# Interface mutations in a minibinder for DNA polymerase III subunit gamma/tau

The target is DNA polymerase III subunit gamma/tau, possibly a single domain of it. The site combines a helical surface with a neighboring region of strand and loop.

Target sequence: MKFSTREDIEAPADYVFSQVSDFASFERRALRHGAQVSRVDQNGGTPDVGTQWKIAFKFRGRNRKLDATLEEIESPVGYSVAGASDGMTIRTNVELVPLSPTRTRILVGVELRSKSFTARLVLESMKLAKTKLNKRFRARVVEFAEDIEDRYRKGG

Starting sequence of the 67-residue minibinder: DQERLKRLLKRKLRRFIRRVDDPRARRILRRALDYLENGNPDDDELQSILDFLHFFYYLYGIDDDFV

Structure prediction before any mutation:
């Protein structure tokens, strides 16, 4: 199952890339929502291909785990992250297309695949509600894109 | 306790199947029920079916108290 969208951002590609690849910011957001996040790569340096995160969180009283690996990254072009949780795989792709020196198009794609019977039930259910879920996905990307644009205008 | 959770999940699934008008959604719910009745789910699978039900409630706007 795949969700994808594109948005235009009034900011240069280098700036947009710095915002969408700020993985430390994403880690802090997860921590604020009660998740535990750790890097598997012991150096703690700037994320690069092969960087791995282990994310632990609670969902409805159960401890859940997500392993994430940065598989591709090229500034200011984009990146790919592969995620795995029990029974489910998640692949996220972010691509930037410079439209002008001050305007960038972001392409965001998320692909979900099931490895278990119960995860398959969830994906089949998501397909029934794809229109509703796609609207929510788009809305979140729009909000993220607008936040980047606003930050650039204020401090860019 | 496995047996208690399994019985609870079967009851919830049967109630949900009666309330859902979409035949595609009903088919998915029946597959989950069939697995509980005729399969041998372990504890992790029972918890995953519970998670599946809560996701379905979210999609259809049904409160958790219908569980």
């Amino acid at each position: 199952m795949k969700f994808s969208t594109r948005e235009d951002i009034e900011a240069p590609a280098d700036y947009v890339f710095s915002q969408v690849s700020d993985f430390a910011s994403f880690e802090r957001r997860a921590l604020r929502h009660g998740a535990q996040v750790s890097r598997v790569d012991q150096n703690g340096g700037t994320p690069d291909v092969g960087t791995q995160w282990k994310i632990a969180f609670k969902f409805r009283g159960r401890n859940r785990k997500l392993d994430a690996t940065l598989e591709e990254i090229e500034s200011p072009v984009g990146y790919s992250v592969a995620g795995a949780s029990d029974g489910m795989t998640i692949r996220t792709n972010v691509e930037l297309v410079p439209l002008s020196p001050t305007r960038t198009r972001i392409l965001v794609g998320v692909e979900l695949r099931s490895k278990s019977f119960t995860a398959r039930l969830v994906l089949e259910s998501m397909k029934l509600a794809k229109t509703k879920l796609n609207k929510r996905f788009r809305a979140r990307v729009v909000e993220f894109a607008e936040d980047i644009e606003d930050r650039y205008r204020k401090g860019g | 306790d496995q047996e208690r959770l399994k019985r609870l999940l079967k009851r919830k699934l049967r109630r949900f199947i009666r309330r859902v008008d979409d035949p595609r959604a009903r088919r998915i719910l029946r597959r989950a029920l069939d697995y509980l009745e005729n399969g041998n789910p372990d504890d992790d699978e029972l918890q995953s079916i519970l998670d599946f039900l809560h996701f379905f409630y979210y999609l259809y706007g049904i409160d958790d108290d219908f569980v």

The binder meets the site through its second and third helices. Each round mutates the running best and is compared with it. Mutated residues are always the binder's, and the partners they touch are the target's. All structures and binding effects described here are computed, and none is measured.

## Round 1: I28F

I28, in helix 2, rests against E124 and L128. With phenylalanine there, predicted affinity falls sharply. The complex cannot be modelled reliably, perhaps because the ring is too bulky for this space.

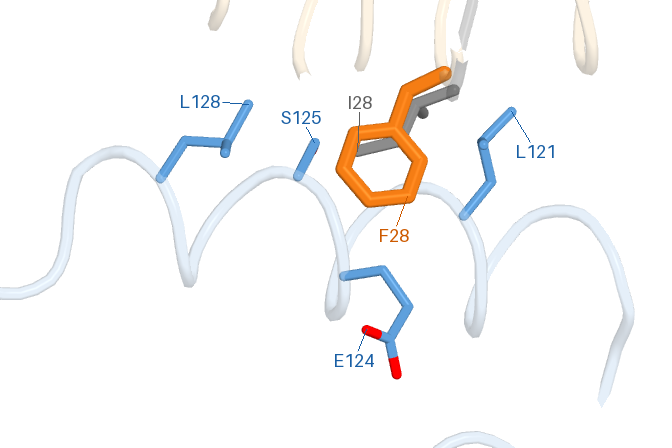
I28F near target L121, E124, S125 and L128, with the old side chain gray, the new one orange and target residues blue. Only one of the repeated predictions is pictured each time, with dashes for its possible hydrogen bonds; the text goes by what most predictions agree on, which may be fewer bonds.

## Round 2: Y58D

Y58, in helix 3, lies against R136 and hydrogen-bonds to it. The mutation leaves predicted affinity about level. Aspartate only grazes K132 and R136, so the tyrosine's contact appears dispensable.

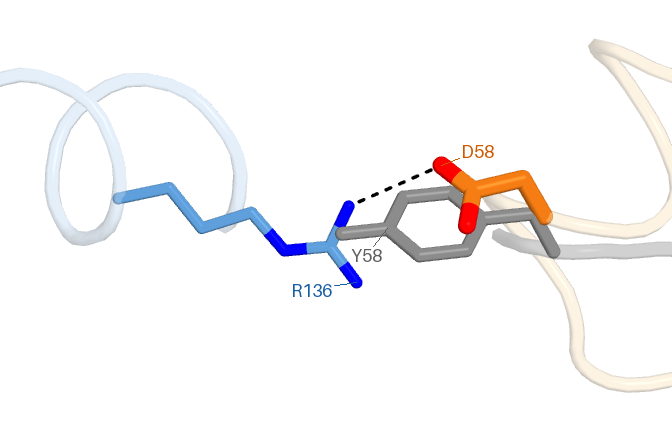
Y58D beside target R136.

## Round 3: A32F and E45H

A32 in helix 2 brushes L121, and E45 in helix 3 brushes T118. Together, the mutations are computed to be strongly unfavorable. No dependable binding geometry emerges. Crowding by phenylalanine is plausible, but the histidine may also contribute.

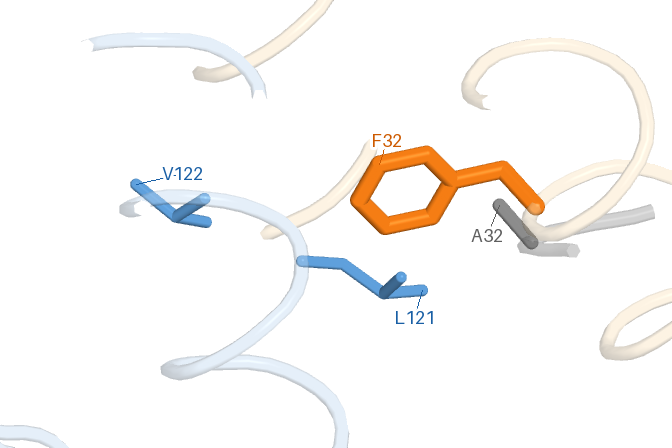
A32F beside target L121 and V122.

## Round 4: R31H

R31, in helix 2, forms a salt bridge with E124 but sits near the like charge of R120. The variant is predicted to bind about equally well. Histidine lightly touches F117 and L121, and binder Y58 leaves R136. Lost attraction and relieved repulsion may cancel.

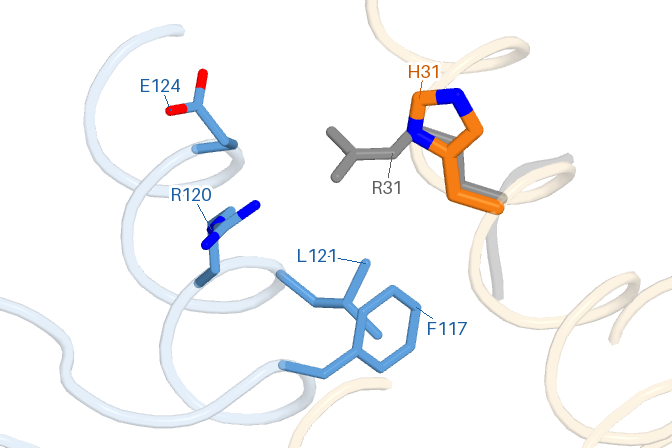
R31H among target F117, R120, L121 and E124.

## Round 5: R24Y

R24, in helix 2, leans on L128. With tyrosine, the modelled interface deteriorates. The ring still meets L128, while binder Y58 loses its packing with R136. Since that loss is tolerated in round 4, the contacts do not explain the decline.

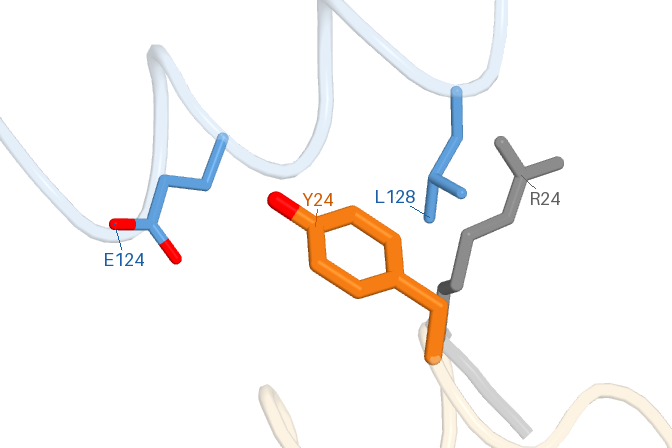
R24Y near target E124 and L128.

## Round 6: F52T and F55K

In helix 3, F52 covers L121 and V122, while F55 covers V122, S125 and M126. Replacing both is expected to reduce affinity greatly. The binder's placement becomes uncertain. A small polar residue and a charged one probably suit this largely nonpolar surface poorly, though their effects cannot be separated.

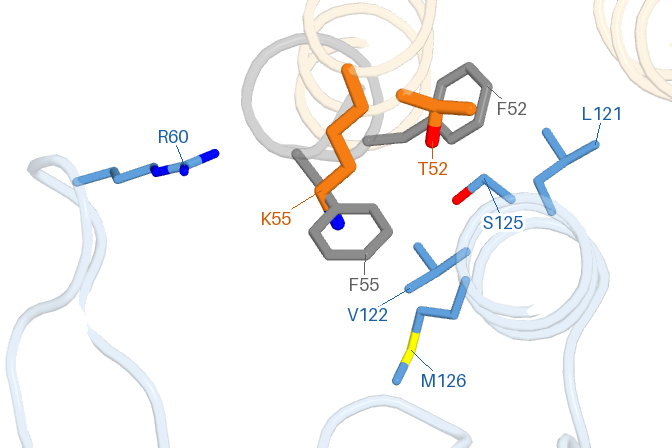
F52T and F55K with target R60, L121, V122, S125 and M126.

## Round 7: A25E and Q47H

A25 in helix 2 just reaches L128, and Q47 in helix 3 lies along R62, making a backbone hydrogen bond to it. The double mutant is predicted to bind worse. Its modelled arrangement is too uncertain to reveal which mutation is responsible.

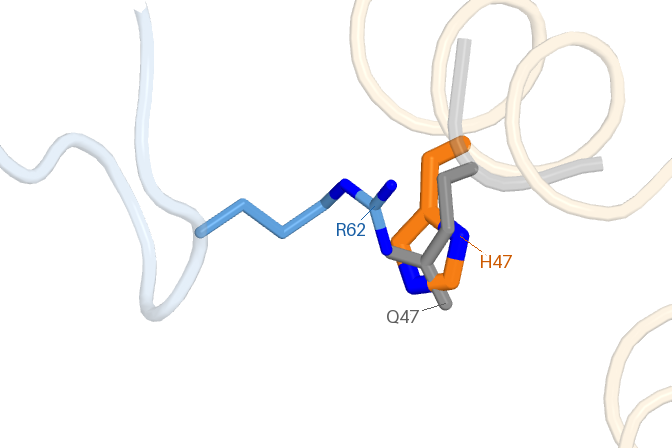
Q47H beside target R62.

## Round 8: S48D

S48, in helix 3, sits against T118. With aspartate, predicted affinity rises, and this variant becomes the running best.

D48 retains the T118 contact, adds a hydrogen bond to it and forms a salt bridge with R62. Binder D51 gains a salt bridge with R60, while binder Q47 loses its backbone hydrogen bond and Y58 its packing on R136. The gain likely comes from placing another negative charge beside the target's clustered arginines.

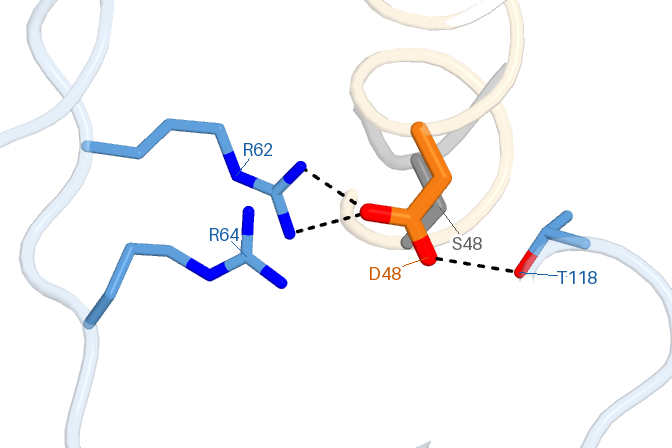
S48D near target R62, R64 and T118.

## Round 9: F55I and Y60H

Both positions lie in helix 3, where F55 now contacts S125 and M126, and Y60 skims L128. The modelled interface improves greatly, and both mutations join S48D in the running best.

I55 nestles against target F59 and V122, while H60 rests on L128 and hydrogen-bonds to the backbone of S125. Binder I28 now reaches L121 and binder L59 reaches M126, although D48 loses its hydrogen bond to T118. Smaller side chains may let the helices settle more closely, but neither mutation can be credited alone.

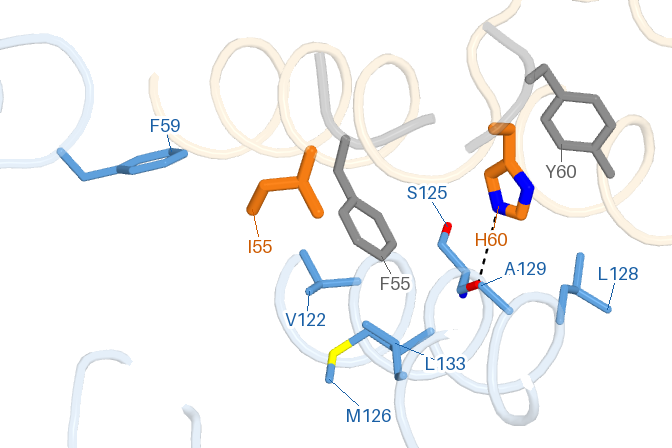
F55I and Y60H with target F59, V122, S125, M126, L128, A129 and L133.

## Round 10: R26K

R26, in helix 2, has no persistent partner on the target. Lysine is computed to be essentially neutral, and the running best is retained. It also makes no lasting contact, as might be expected for a conservative exchange outside the interface.

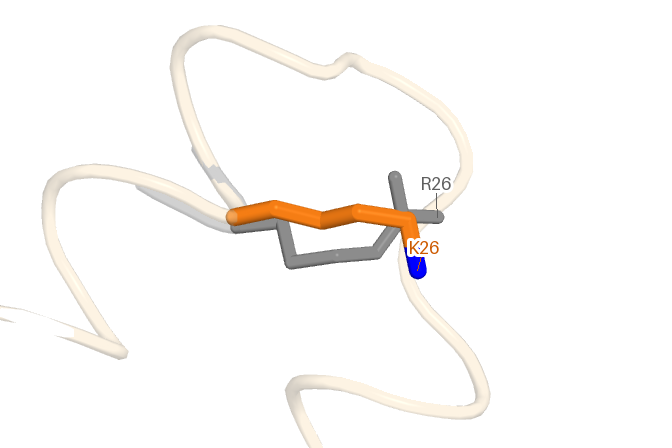
R26K, with no target residue close enough to be drawn.

## Round 11: A25Q

A25 makes only glancing contact with L128. Predicted affinity hardly moves with glutamine, and the mutation is not kept. The longer side chain lies against L128, so there seems to be room here but little to gain.

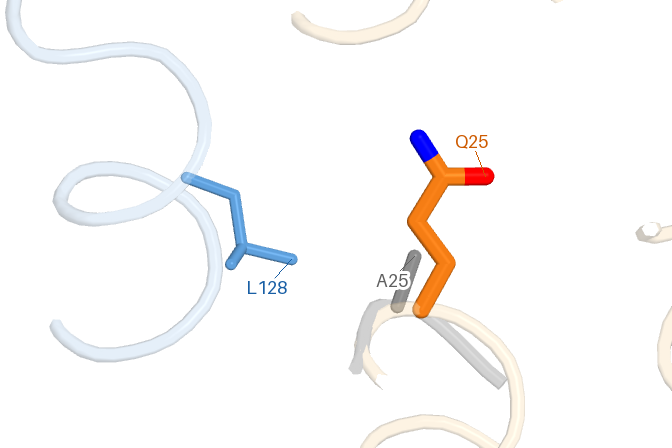
A25Q beside target L128.

## Round 12: A32G

A32 now sits at the fringe of F117 and L121. Removing its methyl group is expected to leave affinity much the same, so alanine stays. Glycine keeps those faint contacts and binder R31 settles onto L121, suggesting that the methyl contributes little.

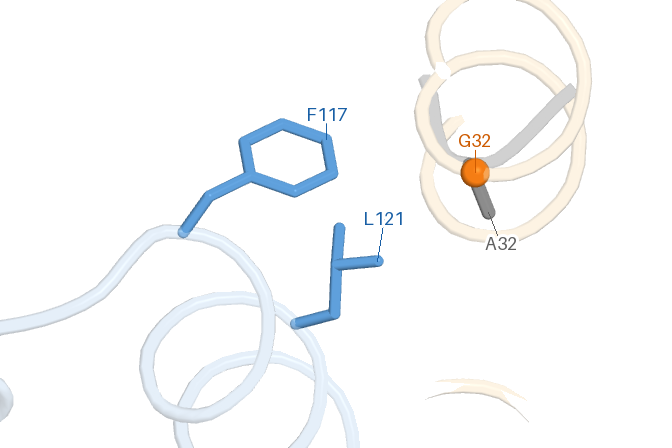
A32G near target F117 and L121.

## Round 13: F56H

F56, in helix 3, now only brushes S125. The histidine variant is predicted to bind comparably and is not carried forward. H56 lies against S125 and hydrogen-bonds to it, and binder H60 gains a bond to the serine too. These bonds may merely replace ones otherwise made with water.

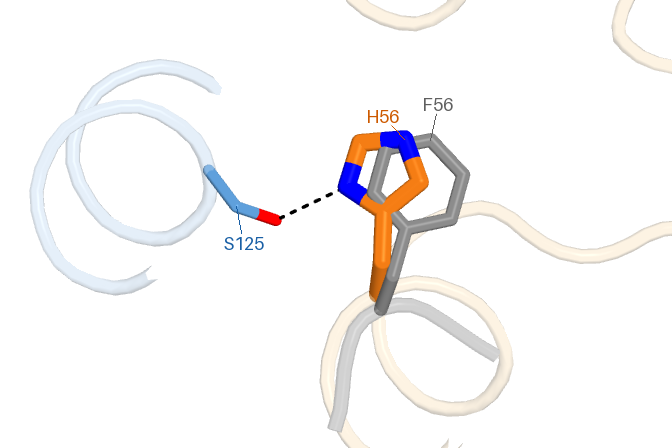
F56H beside target S125.

## Round 14: D48N and I55K

D48 now forms salt bridges with R62 and R64 and touches T118, while I55 contacts target F59 and V122. The pair of mutations is computed to be unfavorable.

N48 keeps T118 but offers R62 only a hydrogen bond. K55 retains V122 yet brings positive charge near R64, and both it and binder D51 lose target F59. Poorer charge complementarity is a likely cause, to which either mutation could contribute.

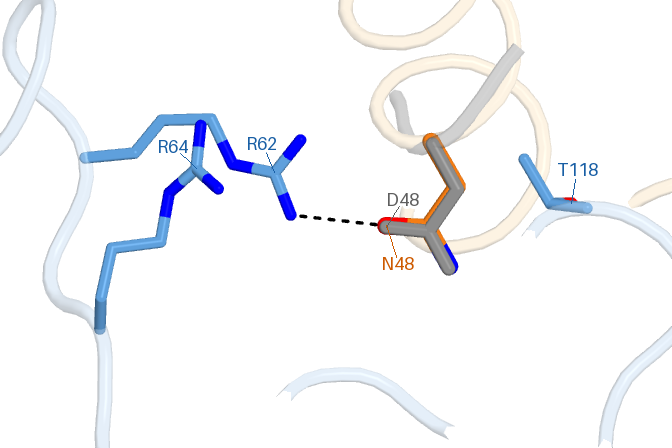
D48N near target R62, R64 and T118.

## Round 15: D48E and H54F

D48 pairs with R62 and R64, and H54, also in helix 3, lies against R60 and hydrogen-bonds to it. The modelled interface is neither clearly better nor worse, and neither mutation is kept.

E48 gives up the salt bridges but hydrogen-bonds to T118, while F54 trades its hydrogen bond for packing against target F59 and R60. The new contacts may offset the losses, and the negative charge is preserved.

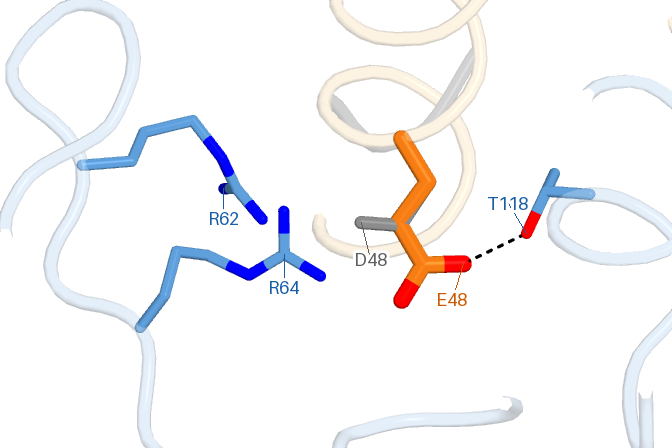
D48E near target R62, R64 and T118.

## Round 16: A32Q and L59I

A32 lightly contacts F117 and L121, whereas binder L59, in helix 3, spans S125, M126, A129 and L133. Predicted affinity falls steeply.

Q32 hydrogen-bonds to T118 and meets L121, but I59 retains only M126. Despite some added packing elsewhere, binder D48 loses R64, D51 loses target F59, and H54 loses its hydrogen bond to R60. Isoleucine's branching near the backbone may spoil the fit, or glutamine may displace the helices; this pair does not distinguish the two.

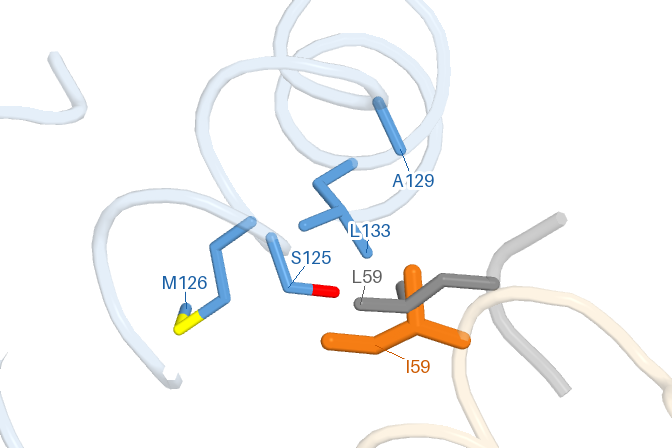
L59I with target S125, M126, A129 and L133.

## Round 17: R31M

R31 remains near the like-charged R120, now without its salt bridge to E124. Methionine is computed to make little difference and is not adopted. It lies against F117, R120 and L121, while binder A32 closes on L121 and D48 regains its hydrogen bond to T118. Together with R31H, this suggests a tolerant position.

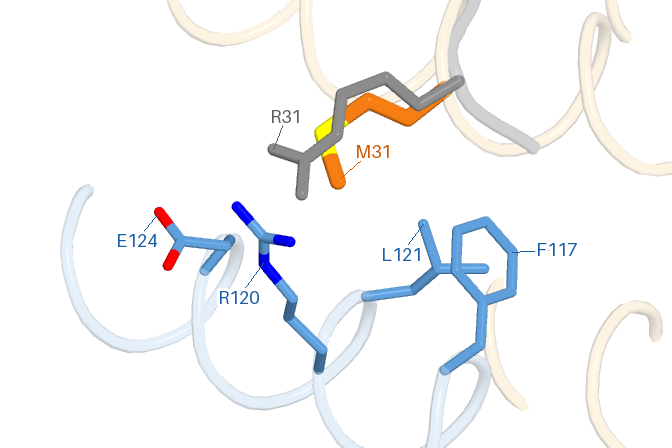
R31M among target F117, R120, L121 and E124.

## The final design and what the target wants

The best design overall comes from round 9 and carries S48D, F55I and Y60H. It is predicted to bind far better than the starting design, and its interface is modelled with confidence.

Final sequence: DQERLKRLLKRKLRRFIRRVDDPRARRILRRALDYLENGNPDDDELQDILDFLHIFYYLHGIDDDFV

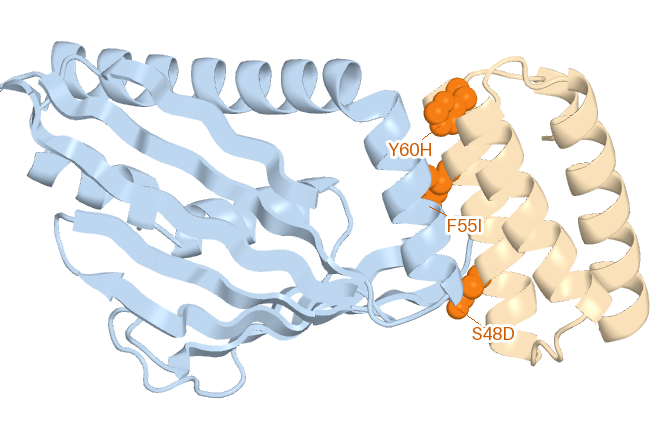
The final complex, with the target pale blue, the binder pale orange and side chains that differ from the start as orange spheres.

The predictions favor a close-fitting nonpolar core. Binder I28, F52, I55 and L59 cover target F59 and the helical surface from L121 to L133. Isoleucine is preferred to phenylalanine at 28, while the evidence at 52, 55 and 59 comes only from paired mutations. At the edge, binder R24 and H60 rest on L128, with the histidine also bonding to the backbone of S125.

Beside this core, the models favor acidic side chains at binder positions 48 and 51, facing target R60, R62 and R64. Aspartate at 48 is the only single mutation computed to be favorable. Binder positions 25, 26, 31, 56 and 58 tolerate the single substitutions tried, without predicted gain.

The predictions argue against phenylalanine at 28 and tyrosine at 24. More tentatively, since each comes with a second mutation, they also argue against large residues at 32, threonine at 52, lysine at 55, isoleucine at 59 and loss of the negative charge at 48.